# Refining a minibinder against a Lokiarchaeota KH domain protein

The starting design is a 63-residue minibinder with three helices, set against a KH domain protein from Candidatus Lokiarchaeota. Every structure here is a model, and each gain, loss or lack of change is a computed estimate rather than a measurement.

Target sequence: MSLNKDRLAVAIGKEGSTKAHIEKLTGTKIFIDSISGNYRVESNPDFNSSDLFDENESPGLRIYMTQHILQAINHGFNPDKALKLLDSEYILEIIDLEKIVGHSEKKLKRIKGRLIGDKGKIRNSFEQFSGAQFSIYKKYIALIGNFETIKVAKKGINMIIQGFPHKTVLGYLTRKYQEKKQEEFTKMWKPVI

Starting binder: NELINKIIKALENVVDMLVDAQQGDEVDESDSEISAFVESLSPEEREQLLFILVKLVRRLRKQ

In silico complex, binder last:
Amino acid sequence: MSLNKDRLAVAIGKEGSTKAHIEKLTGTKIFIDSISGNYRVESNPDFNSSDLFDENESPGLRIYMTQHILQAINHGFNPDKALKLLDSEYILEIIDLEKIVGHSEKKLKRIKGRLIGDKGKIRNSFEQFSGAQFSIYKKYIALIGNFETIKVAKKGINMIIQGFPHKTVLGYLTRKYQEKKQEEFTKMWKPVI
Amino acid sequence: NELINKIIKALENVVDMLVDAQQGDEVDESDSEISAFVESLSPEEREQLLFILVKLVRRLRKQ
């Protein structure tokens, strides 16, 4: 496992503060080779418990969660967003655009441009109306969210890739957002039997 | 509930094996059938299985 060289500083942070923060939260030790970007994660032998993990939980689970946080940072998320993955309802979804649209640099650049939109308007609309956190980094799209928010975001992304007009895609996202708001309002007023 | 705890511990043991294999560490061979299965998986298959198992363990512990 490795970090891209342009993501190393983000993962480590000023004076190692980001790395240390992740290690404290997960009870792990992160070893990064600053030359290659290769890293490994080990359980911290001094770990007893934290608010998120107790001593009875497996070290492998804490290591896995740490690896996923680093993977999110490696795909363009800042650490605060990547740390959302500590919540068990949140997942990281990585979409390899090159596998979908092929090796054409022209087509890849066009799709990324359509996903961002003028001054980031489309990207911002995806985040606002789907509820997913959205990152575009190199040939990848990365999403952080719960299962339902990821499902909505992926369909919107597929529509953009298929060439649907932005108005149609935004209409879909807005409709799903309104459906979610109506569903939440209905739950608030209906007793659970 | 004692059964649920046993299931959680068994799943966590497999998670530990998968993480060890993923990082090139020695896999615990106390259950030779499970360790052989884990070692037979591709890196991609291990990652897919890890994803499912971690989600499942976290959900079961939430109960």
């Amino acid at each position: 496992m490795s970090l891209n060289k342009d993501r190393l500083a983000v993962a480590i942070g000023k004076e190692g503060s980001t790395k240390a923060h992740i290690e404290k939260l997960t009870g792990t030790k992160i070893f990064i080779d600053s030359i290659s970007g290769n890293y490994r994660v080990e359980s911290n032998p001094d770990f007893n418990s934290s608010d998120l993990f107790d001593e009875n939980e497996s070290p492998g689970l804490r290591i896995y969660m740490t690896q996923h946080i680093l993977q999110a940072i490696n795909h363009g998320f800042n650490p605060d967003k990547a740390l959302k993955l500590l919540d068990s309802e949140y997942i990281l979804e990585i979409i390899d655009l090159e596998k979908i649209v092929g090796h054409s640099e022209k087509k890849l650049k066009r799709i990324k441009g359509r996903l961002i939109g003028d001054k980031g308007k489309i990207r911002n609309s995806f985040e606002q109306f789907s509820g997913a956190q959205f990152s575009i980094y190199k040939k990848y799209i990365a999403l952080i969210g719960n299962f339902e928010t990821i499902k909505v975001a992926k369909k919107g992304i597929n529509m953009i890739i298929q060439g649907f007009p932005h108005k149609t895609v935004l209409g879909y996202l807005t409709r799903k957002y309104q459906e979610k708001k109506q569903e939440e309002f209905t739950k608030m007023w209906k007793p659970v039997i | 509930n004692e059964l649920i705890n046993k299931i959680i511990k068994a799943l966590e043991n497999v998670v530990d094996m998968l993480v060890d294999a993923q990082q090139g560490d020695e896999v615990d061979e106390s259950d030779s059938e499970i360790s052989a299965f884990v070692e037979s998986l591709s890196p991609e298959e291990r990652e897919q299985l890890l994803f499912i198992l971690v989600k499942l363990v976290r959900r079961l512990r939430k109960q």

Along binder helix 1, V15 and V19 lie over target G60, while D16 hydrogen-bonds to target S58 and the G60 backbone. Binder Q22 and Q23 reach target M1, Q67 and the strand carrying R40, which forms a salt bridge with binder D25. On helix 3, binder L50 and V54 rest against target Y64, and R58 and R61 hydrogen-bond to the target backbone.

Each variant is built on the current lead, the best design so far, and compared with it. Replacements always refer to binder positions.

## 1. Q23->K + R58->F

Binder Q23 touches target M1 and hydrogen-bonds to R40, V41 and Q67, while binder R58 meets target L61 and S88 and bonds to the L86 backbone. What do lysine and phenylalanine do here?

Prediction: The pair is expected to reduce affinity. K23 only grazes target V41 and I63, and the salt bridge from binder D25 to target R40 disappears. F58 settles against target L52, M65 and S88 but cannot donate a hydrogen bond. The added nonpolar contact probably fails to repay the lost polar ones, though either replacement could be responsible.

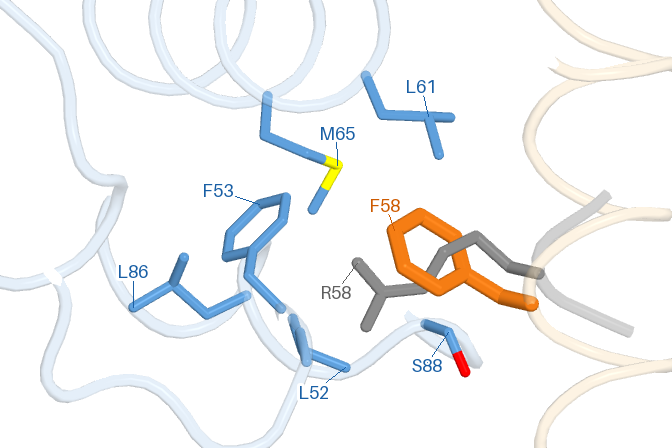
R58->F near target L52, L61, M65, L86 and S88, with the old side chain gray, the new one orange and target residues blue. Only one of the repeated predictions is pictured each time, with dashes for its possible hydrogen bonds; a bond that most other predictions lack is treated as absent in the text.

## 2. V19->I + K55->R

Binder V19 sits against target G60 and I63, and binder K55 just brushes target I91. How do two conservative replacements fare?

Prediction: Predicted affinity increases, and this variant becomes the current lead. I19 keeps the valine's contacts and extends to target Y64, while R55 rests against target I91. Binder V15 also gains target L61, although binder Q23 loses its bond to target Q67. Slightly larger side chains plausibly fill space at the interface without changing its chemistry.

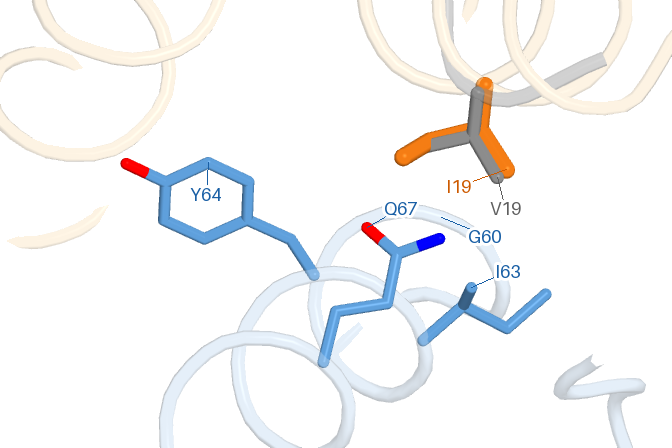
V19->I beside target G60, I63, Y64 and Q67.

## 3. L50->Y + R58->Q + R61->I

Binder L50 leans on target Y64. In the current lead, R58 pairs with target E57, touches S88 and bonds to the L86 backbone, and binder R61 bonds to the backbone of target N56. What follows from changing all three?

Prediction: The variant scores far below the lead, and the model finds no reliable placement for it. Two positive charges vanish near an acidic target loop, and position 50 gains bulk. Any of these could contribute.

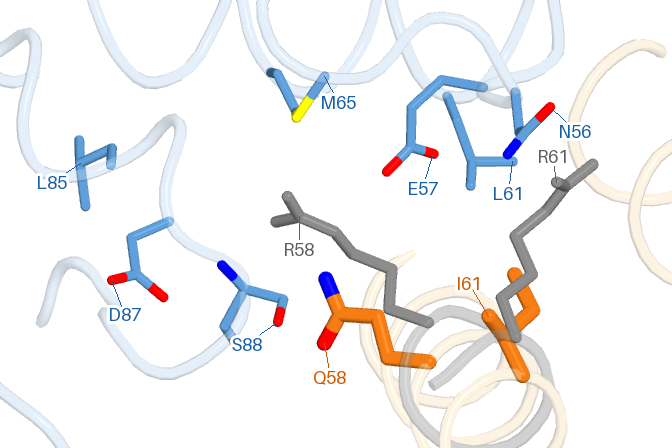
R58->Q + R61->I, superimposed on the earlier design's pose, near target N56, E57, L61 and S88.

## 4. N5->D + E12->G + V15->I

Binder N5 has no lasting target contact, E12 lies against target S58 and L61, and V15 covers target G60 and L61. What happens when one interface side chain goes and its neighbor grows?

Prediction: The combination is expected to enhance affinity, so it joins I19 and R55 in the current lead. The G12 backbone hydrogen-bonds to target S58, I15 covers the same residues as valine did, and D5 stays out of contact. Binder R61 gains a salt bridge with target E57. Removing the glutamate may let the helix approach this acidic loop more closely, but the replacements' separate shares are unknown.

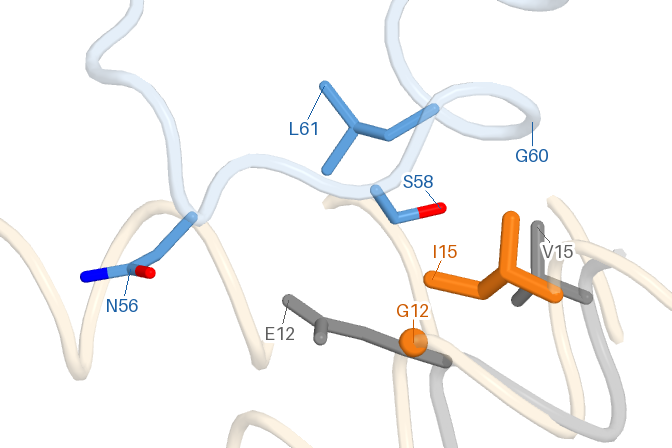
V15->I + E12->G beside target N56, S58, G60 and L61.

## 5. N13->H + S32->P + I34->A

Binder N13 on helix 1, and S32 and I34 on helix 2, make no regular contact with the target. Does replacing them matter?

Prediction: The set is predicted to be neutral, and the lead stands. The new residues also stay off the target. Proline can disrupt a helix, but it appears to be tolerated here.

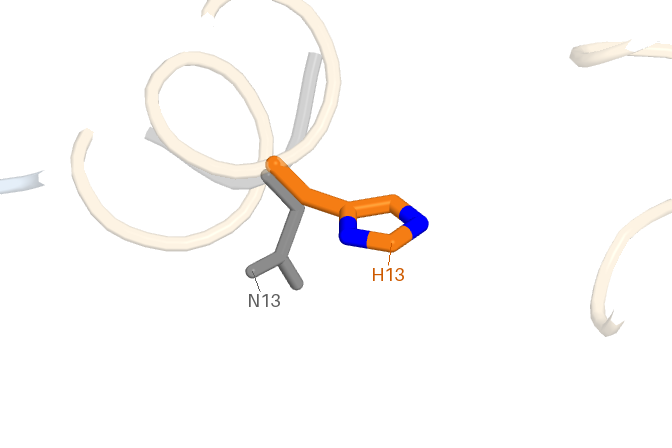
N13->H, with no target residue near enough to draw.

## 6. N13->H + Q63->L

Neither binder N13 nor the terminal Q63 engages the target. What if the histidine comes with a hydrophobic chain end?

Prediction: Predicted affinity is essentially unchanged. Neither H13 nor L63 finds a partner, so the leucine presumably has no target surface to bury itself against.

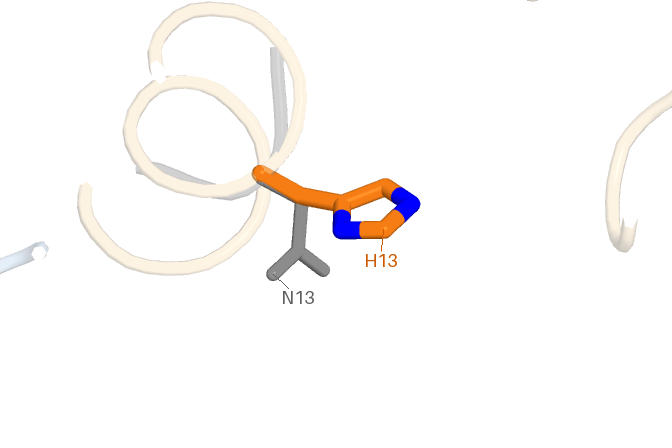
N13->H, shown without any neighboring target residues.

## 7. A21->L + Q48->D + R59->F

Binder A21, Q48 and R59 lie on the two contacting helices without steadily touching the target themselves. How does this set compare?

Prediction: It scores about level with the lead and is not kept. The new side chains make no steady contacts either. Binder F51 and R55 pick up target F147, while binder E47 loses its hydrogen bond to target H68. These shifts may cancel out or simply matter little.

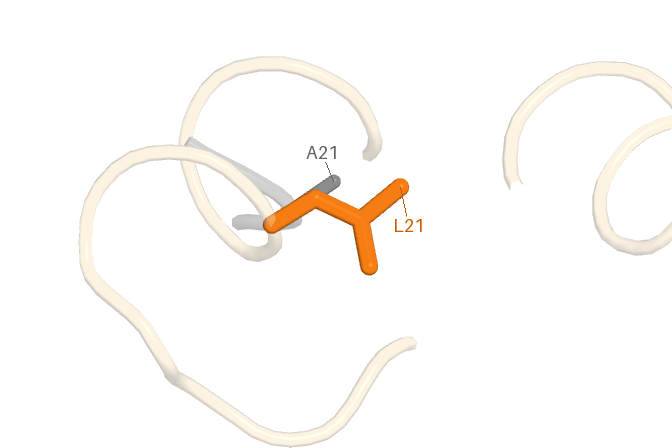
A21->L, with no target residue within drawing range.

## 8. I19->K + L50->E + R58->M

Binder I19 covers target G60, I63 and Y64, and L50 also meets Y64. Binder R58 touches target S88 and bonds to the L86 backbone. What comes of redistributing charge among them?

Prediction: This is predicted to be strongly deleterious, with no trustworthy binding arrangement. A likely cost is placing two charged groups against a nonpolar patch, where burial would strip away their water. Methionine also cannot supply the arginine's hydrogen bond.

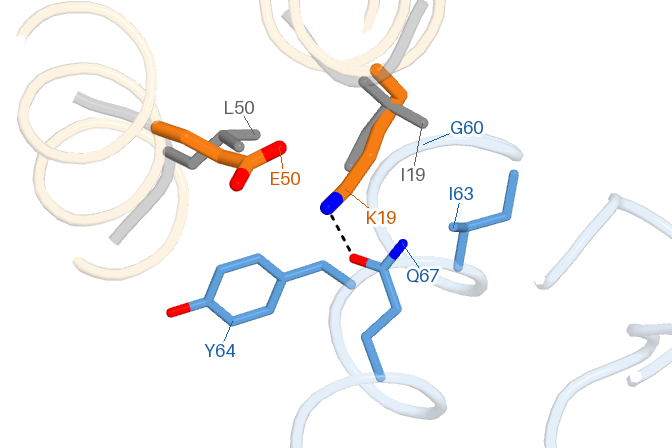
I19->K + L50->E near target G60, I63, Y64 and Q67.

## 9. E26->P + V38->A

Binder E26 is in the loop after helix 1 and V38 is in helix 2, both without a steady target partner. What do proline and alanine change?

Prediction: The pair is expected to leave affinity much as it is, and the lead stays. Neither new residue engages the target. Even next to binder D25 and its salt bridge, the loop seems able to accept a proline.

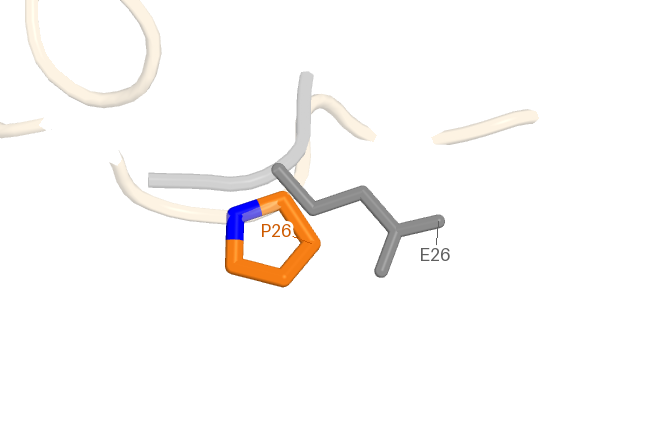
E26->P, with no target residue close enough to appear.

## 10. V54->F + R61->Q

Binder V54 rests against target L61 and Y64. Binder R61 forms salt bridges with target D54 and E57 and bonds to the N56 backbone. What is the effect of an aromatic ring and a neutral amide?

Prediction: Predicted affinity decreases. F54 reaches target M65 as well, but Q61 has only a hydrogen bond to target E57. Binder R58 trades its bond to the target L86 backbone for a salt bridge with E57. The lost charge at 61, or the ring displacing nearby R58, could account for the decline.

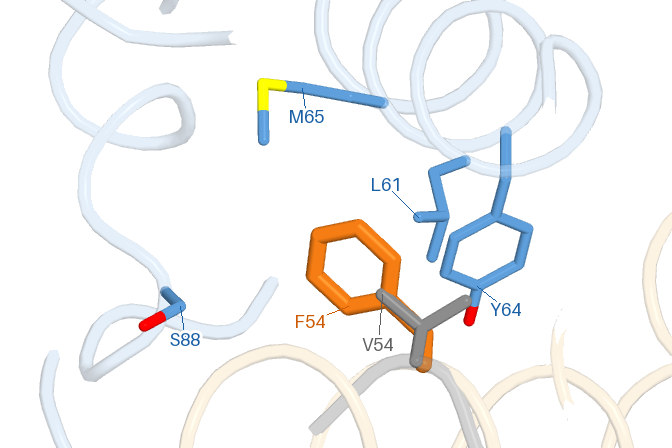
V54->F among target L61, Y64, M65 and S88.

## 11. A21->L + F51->D + R55->Q

Binder A21 is out of contact, while F51 and R55 both lie against target I91. How does the design respond to smaller polar residues at those two sites?

Prediction: The variant scores about the same as the lead, which is retained. D51 hydrogen-bonds to target Y64, Q55 only skims I91, and L21 has no partner. Binder R58 adds contact with target M65 and bonds to the L85 and D87 backbones, while binder E47 loses target H68 and binder V57 loses target L61. The I91 contacts thus look replaceable, perhaps because the new bonds compensate.

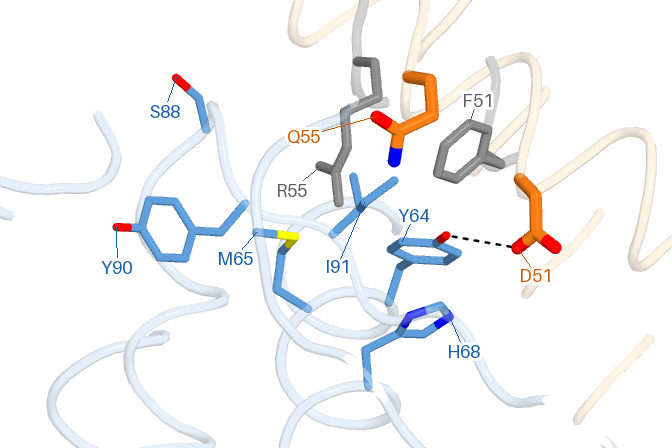
R55->Q + F51->D near target Y64, H68, Y90 and I91.

## 12. G12->S + D16->S + V54->I

Binder G12 bonds through its backbone to target S58, D16 bonds to target S58 and G60, and V54 meets target L61 and Y64. What do three modest replacements add up to?

Prediction: Together they are expected to hurt considerably. Yet both serines keep the hydrogen bonds, S12 also presses against target S58, and I54 has the same partners as valine. Only the touch between binder V57 and target L61 is lost, so the contacts do not explain a drop this large. Crowding at 12 or 54, or weaker bonds from an uncharged residue at 16, are possibilities.

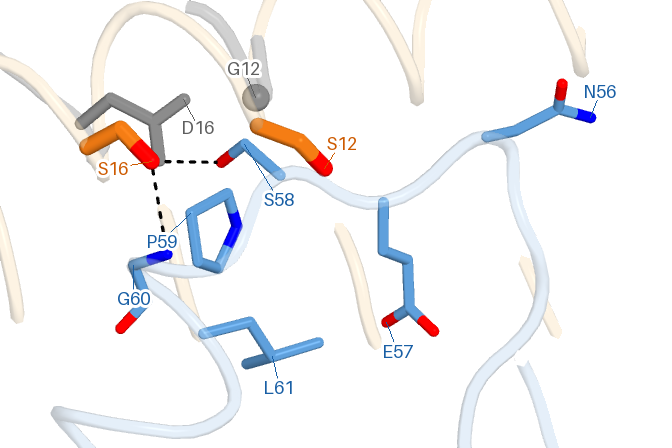
D16->S + G12->S beside target S58, P59, G60 and L61.

## 13. I15->Y + R58->V

Binder I15 lies over target G60 and L61, and binder R58 reaches target S88 and the L86 backbone. What if the first grows and the second shrinks?

Prediction: Predicted affinity falls sharply, and the binder's position becomes uncertain. Target G60 has no side chain, so the helices can lie close together, probably leaving little room for tyrosine. Valine at 58 also lacks arginine's reach and hydrogen-bond donors.

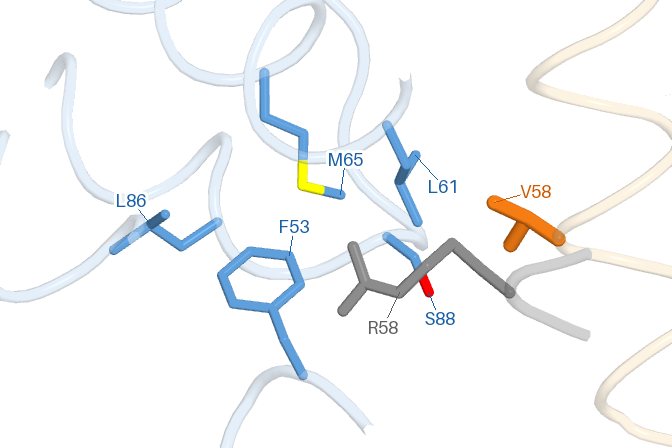
R58->V near target L61, M65, L86 and S88.

## 14. G12->E + I19->V

Binder G12 bonds to target S58, and I19 spans target G60, I63 and Y64. What happens when both return to their starting identities?

Prediction: The reversal is expected to reduce affinity greatly. E12 touches target S58 without the backbone bond, and V19 falls short of target Y64. Binder Q23 regains target Q67 but loosens against R40, and binder R61 loses its salt bridge with target D54. Since I15, R55 and D5 remain, this suggests that G12, I19 or both matter to the lead's advantage.

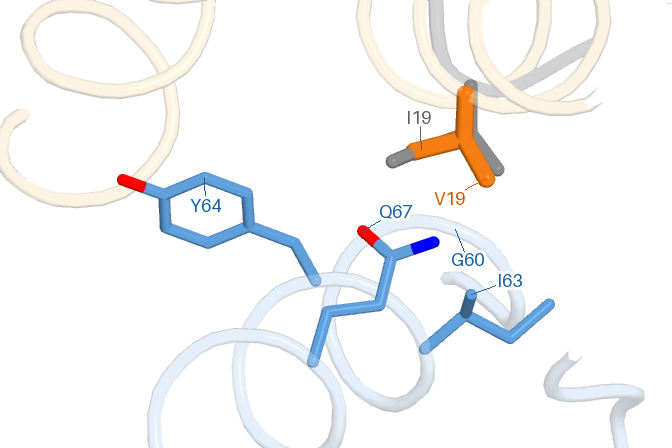
I19->V beside target G60, I63, Y64 and Q67.

## 15. Q23->K + E47->D + V54->L

Binder Q23 lies against target R40 and bonds to R40 and V41. Binder E47 bonds to target H68, and V54 meets target L61 and Y64. How does this combination fare?

Prediction: It is expected to hurt badly, and no dependable complex emerges. Lysine would bring positive charge beside target R40, and leucine may fit poorly in the valine's space. Shortening E47 is a weaker suspect, since variants 7 and 11 lose its bond with little net effect.

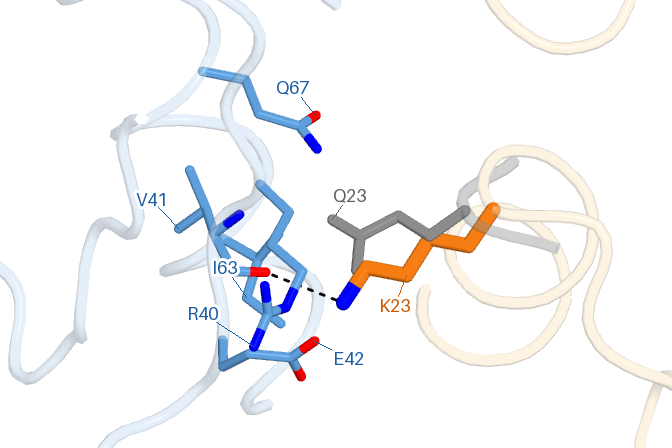
Q23->K near target R40, V41, E42 and Q67.

## 16. I19->M + Q23->K + R55->M

Binder I19 covers target G60, I63 and Y64, Q23 holds the target strand at R40 and V41, and R55 touches target I91. What do two methionines and a lysine bring?

Prediction: The variant scores below the lead. Both methionines preserve their predecessors' contacts, but K23 has no steady partner. Binder Q22 loses target M1 and Q67, and binder D25 loses target R40. The resemblance to variant 1 points toward the lysine, although it is never tested alone.

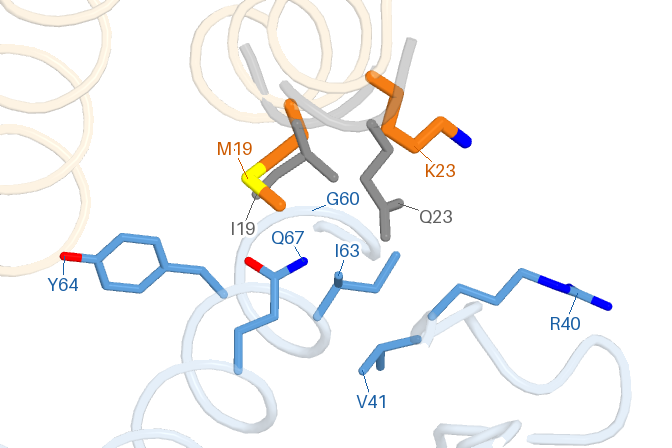
I19->M + Q23->K near target R40, V41, I63 and Y64.

## 17. L50->W + R55->Q + R58->K

Binder L50 meets target Y64, R55 meets target I91, and R58 meets target S88 and the L86 backbone. What results from this reshaping of helix 3?

Prediction: The set is predicted to be highly deleterious, leaving the docking unresolved. Q55 is tolerated in variant 11, so suspicion falls on the other two. Tryptophan may be too bulky beside target Y64, and lysine keeps the charge but lacks arginine's broad hydrogen-bonding group.

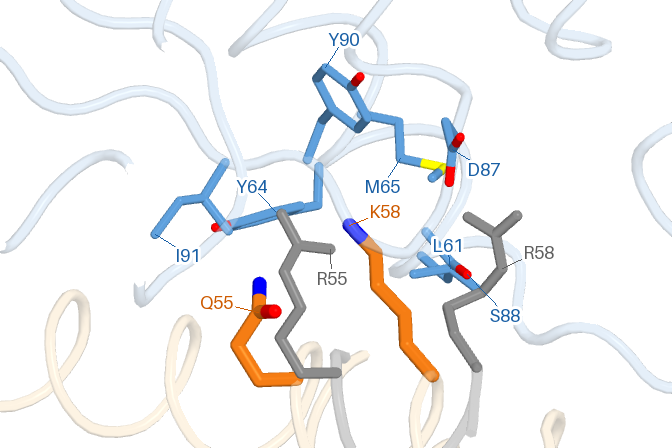
R58->K + R55->Q near target M65, D87, S88 and I91.

## 18. I15->W + D25->Y

Binder I15 sits over target G60 and L61, and binder D25 forms a salt bridge with target R40. What do large aromatics do at these sites?

Prediction: This variant scores far below the lead and cannot be placed with confidence. Tryptophan probably overfills the space at 15, as tyrosine may in variant 13, while Y25 removes the charge that complements target R40.

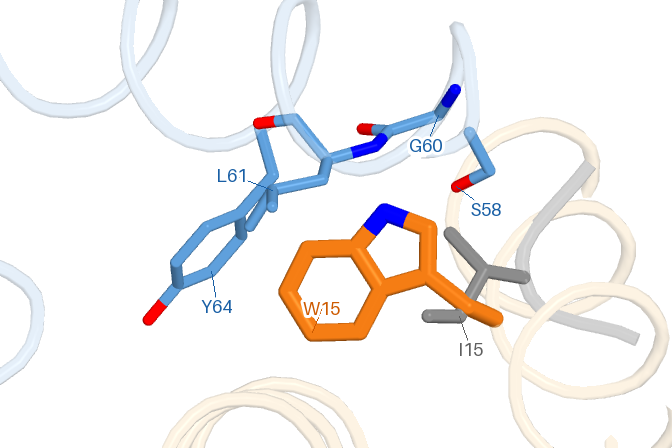
I15->W beside target S58, G60, L61 and Y64.

## What this target wants from a binder

The best design overall is variant 4, carrying N5->D + E12->G + V15->I + V19->I + K55->R. It scores far above the starting design, and its modelled interface is confident.

Final binder: NELIDKIIKALGNVIDMLIDAQQGDEVDESDSEISAFVESLSPEEREQLLFILVRLVRRLRKQ

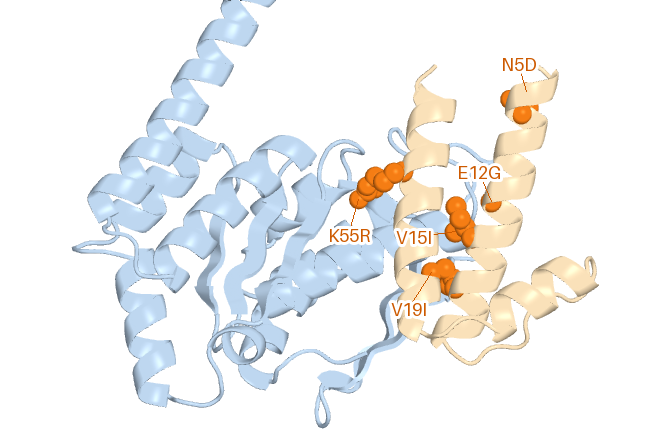
The final complex, with the target pale blue, the binder pale orange and side chains that differ from the start as orange spheres.

The predictions favor a close, nonpolar fit over target G60, L61, I63 and Y64, supplied by binder I15, I19, L50, V54 and V57. Moderately sized aliphatic side chains suit this patch. Beside it, they favor glycine at binder 12 and aspartate at 16, both bonding to target S58.

Polar contacts flank that core. Binder Q22 bonds to target Q67, and Q23 and D25 hold the target strand at R40. At the other end, the predictions favor arginine at binder 58 for the target backbone near L86, and at 61 for the acidic loop containing target D54 and E57. Binder positions 51 and 55 appear more adaptable, as do the tested sites away from the interface.

Because every variant combines replacements, these preferences are inferences. They point to avoiding aromatics at binder 15, 50 and 54, charges at 19 and 50, lysine at 23, and the loss of either arginine at 58 or 61.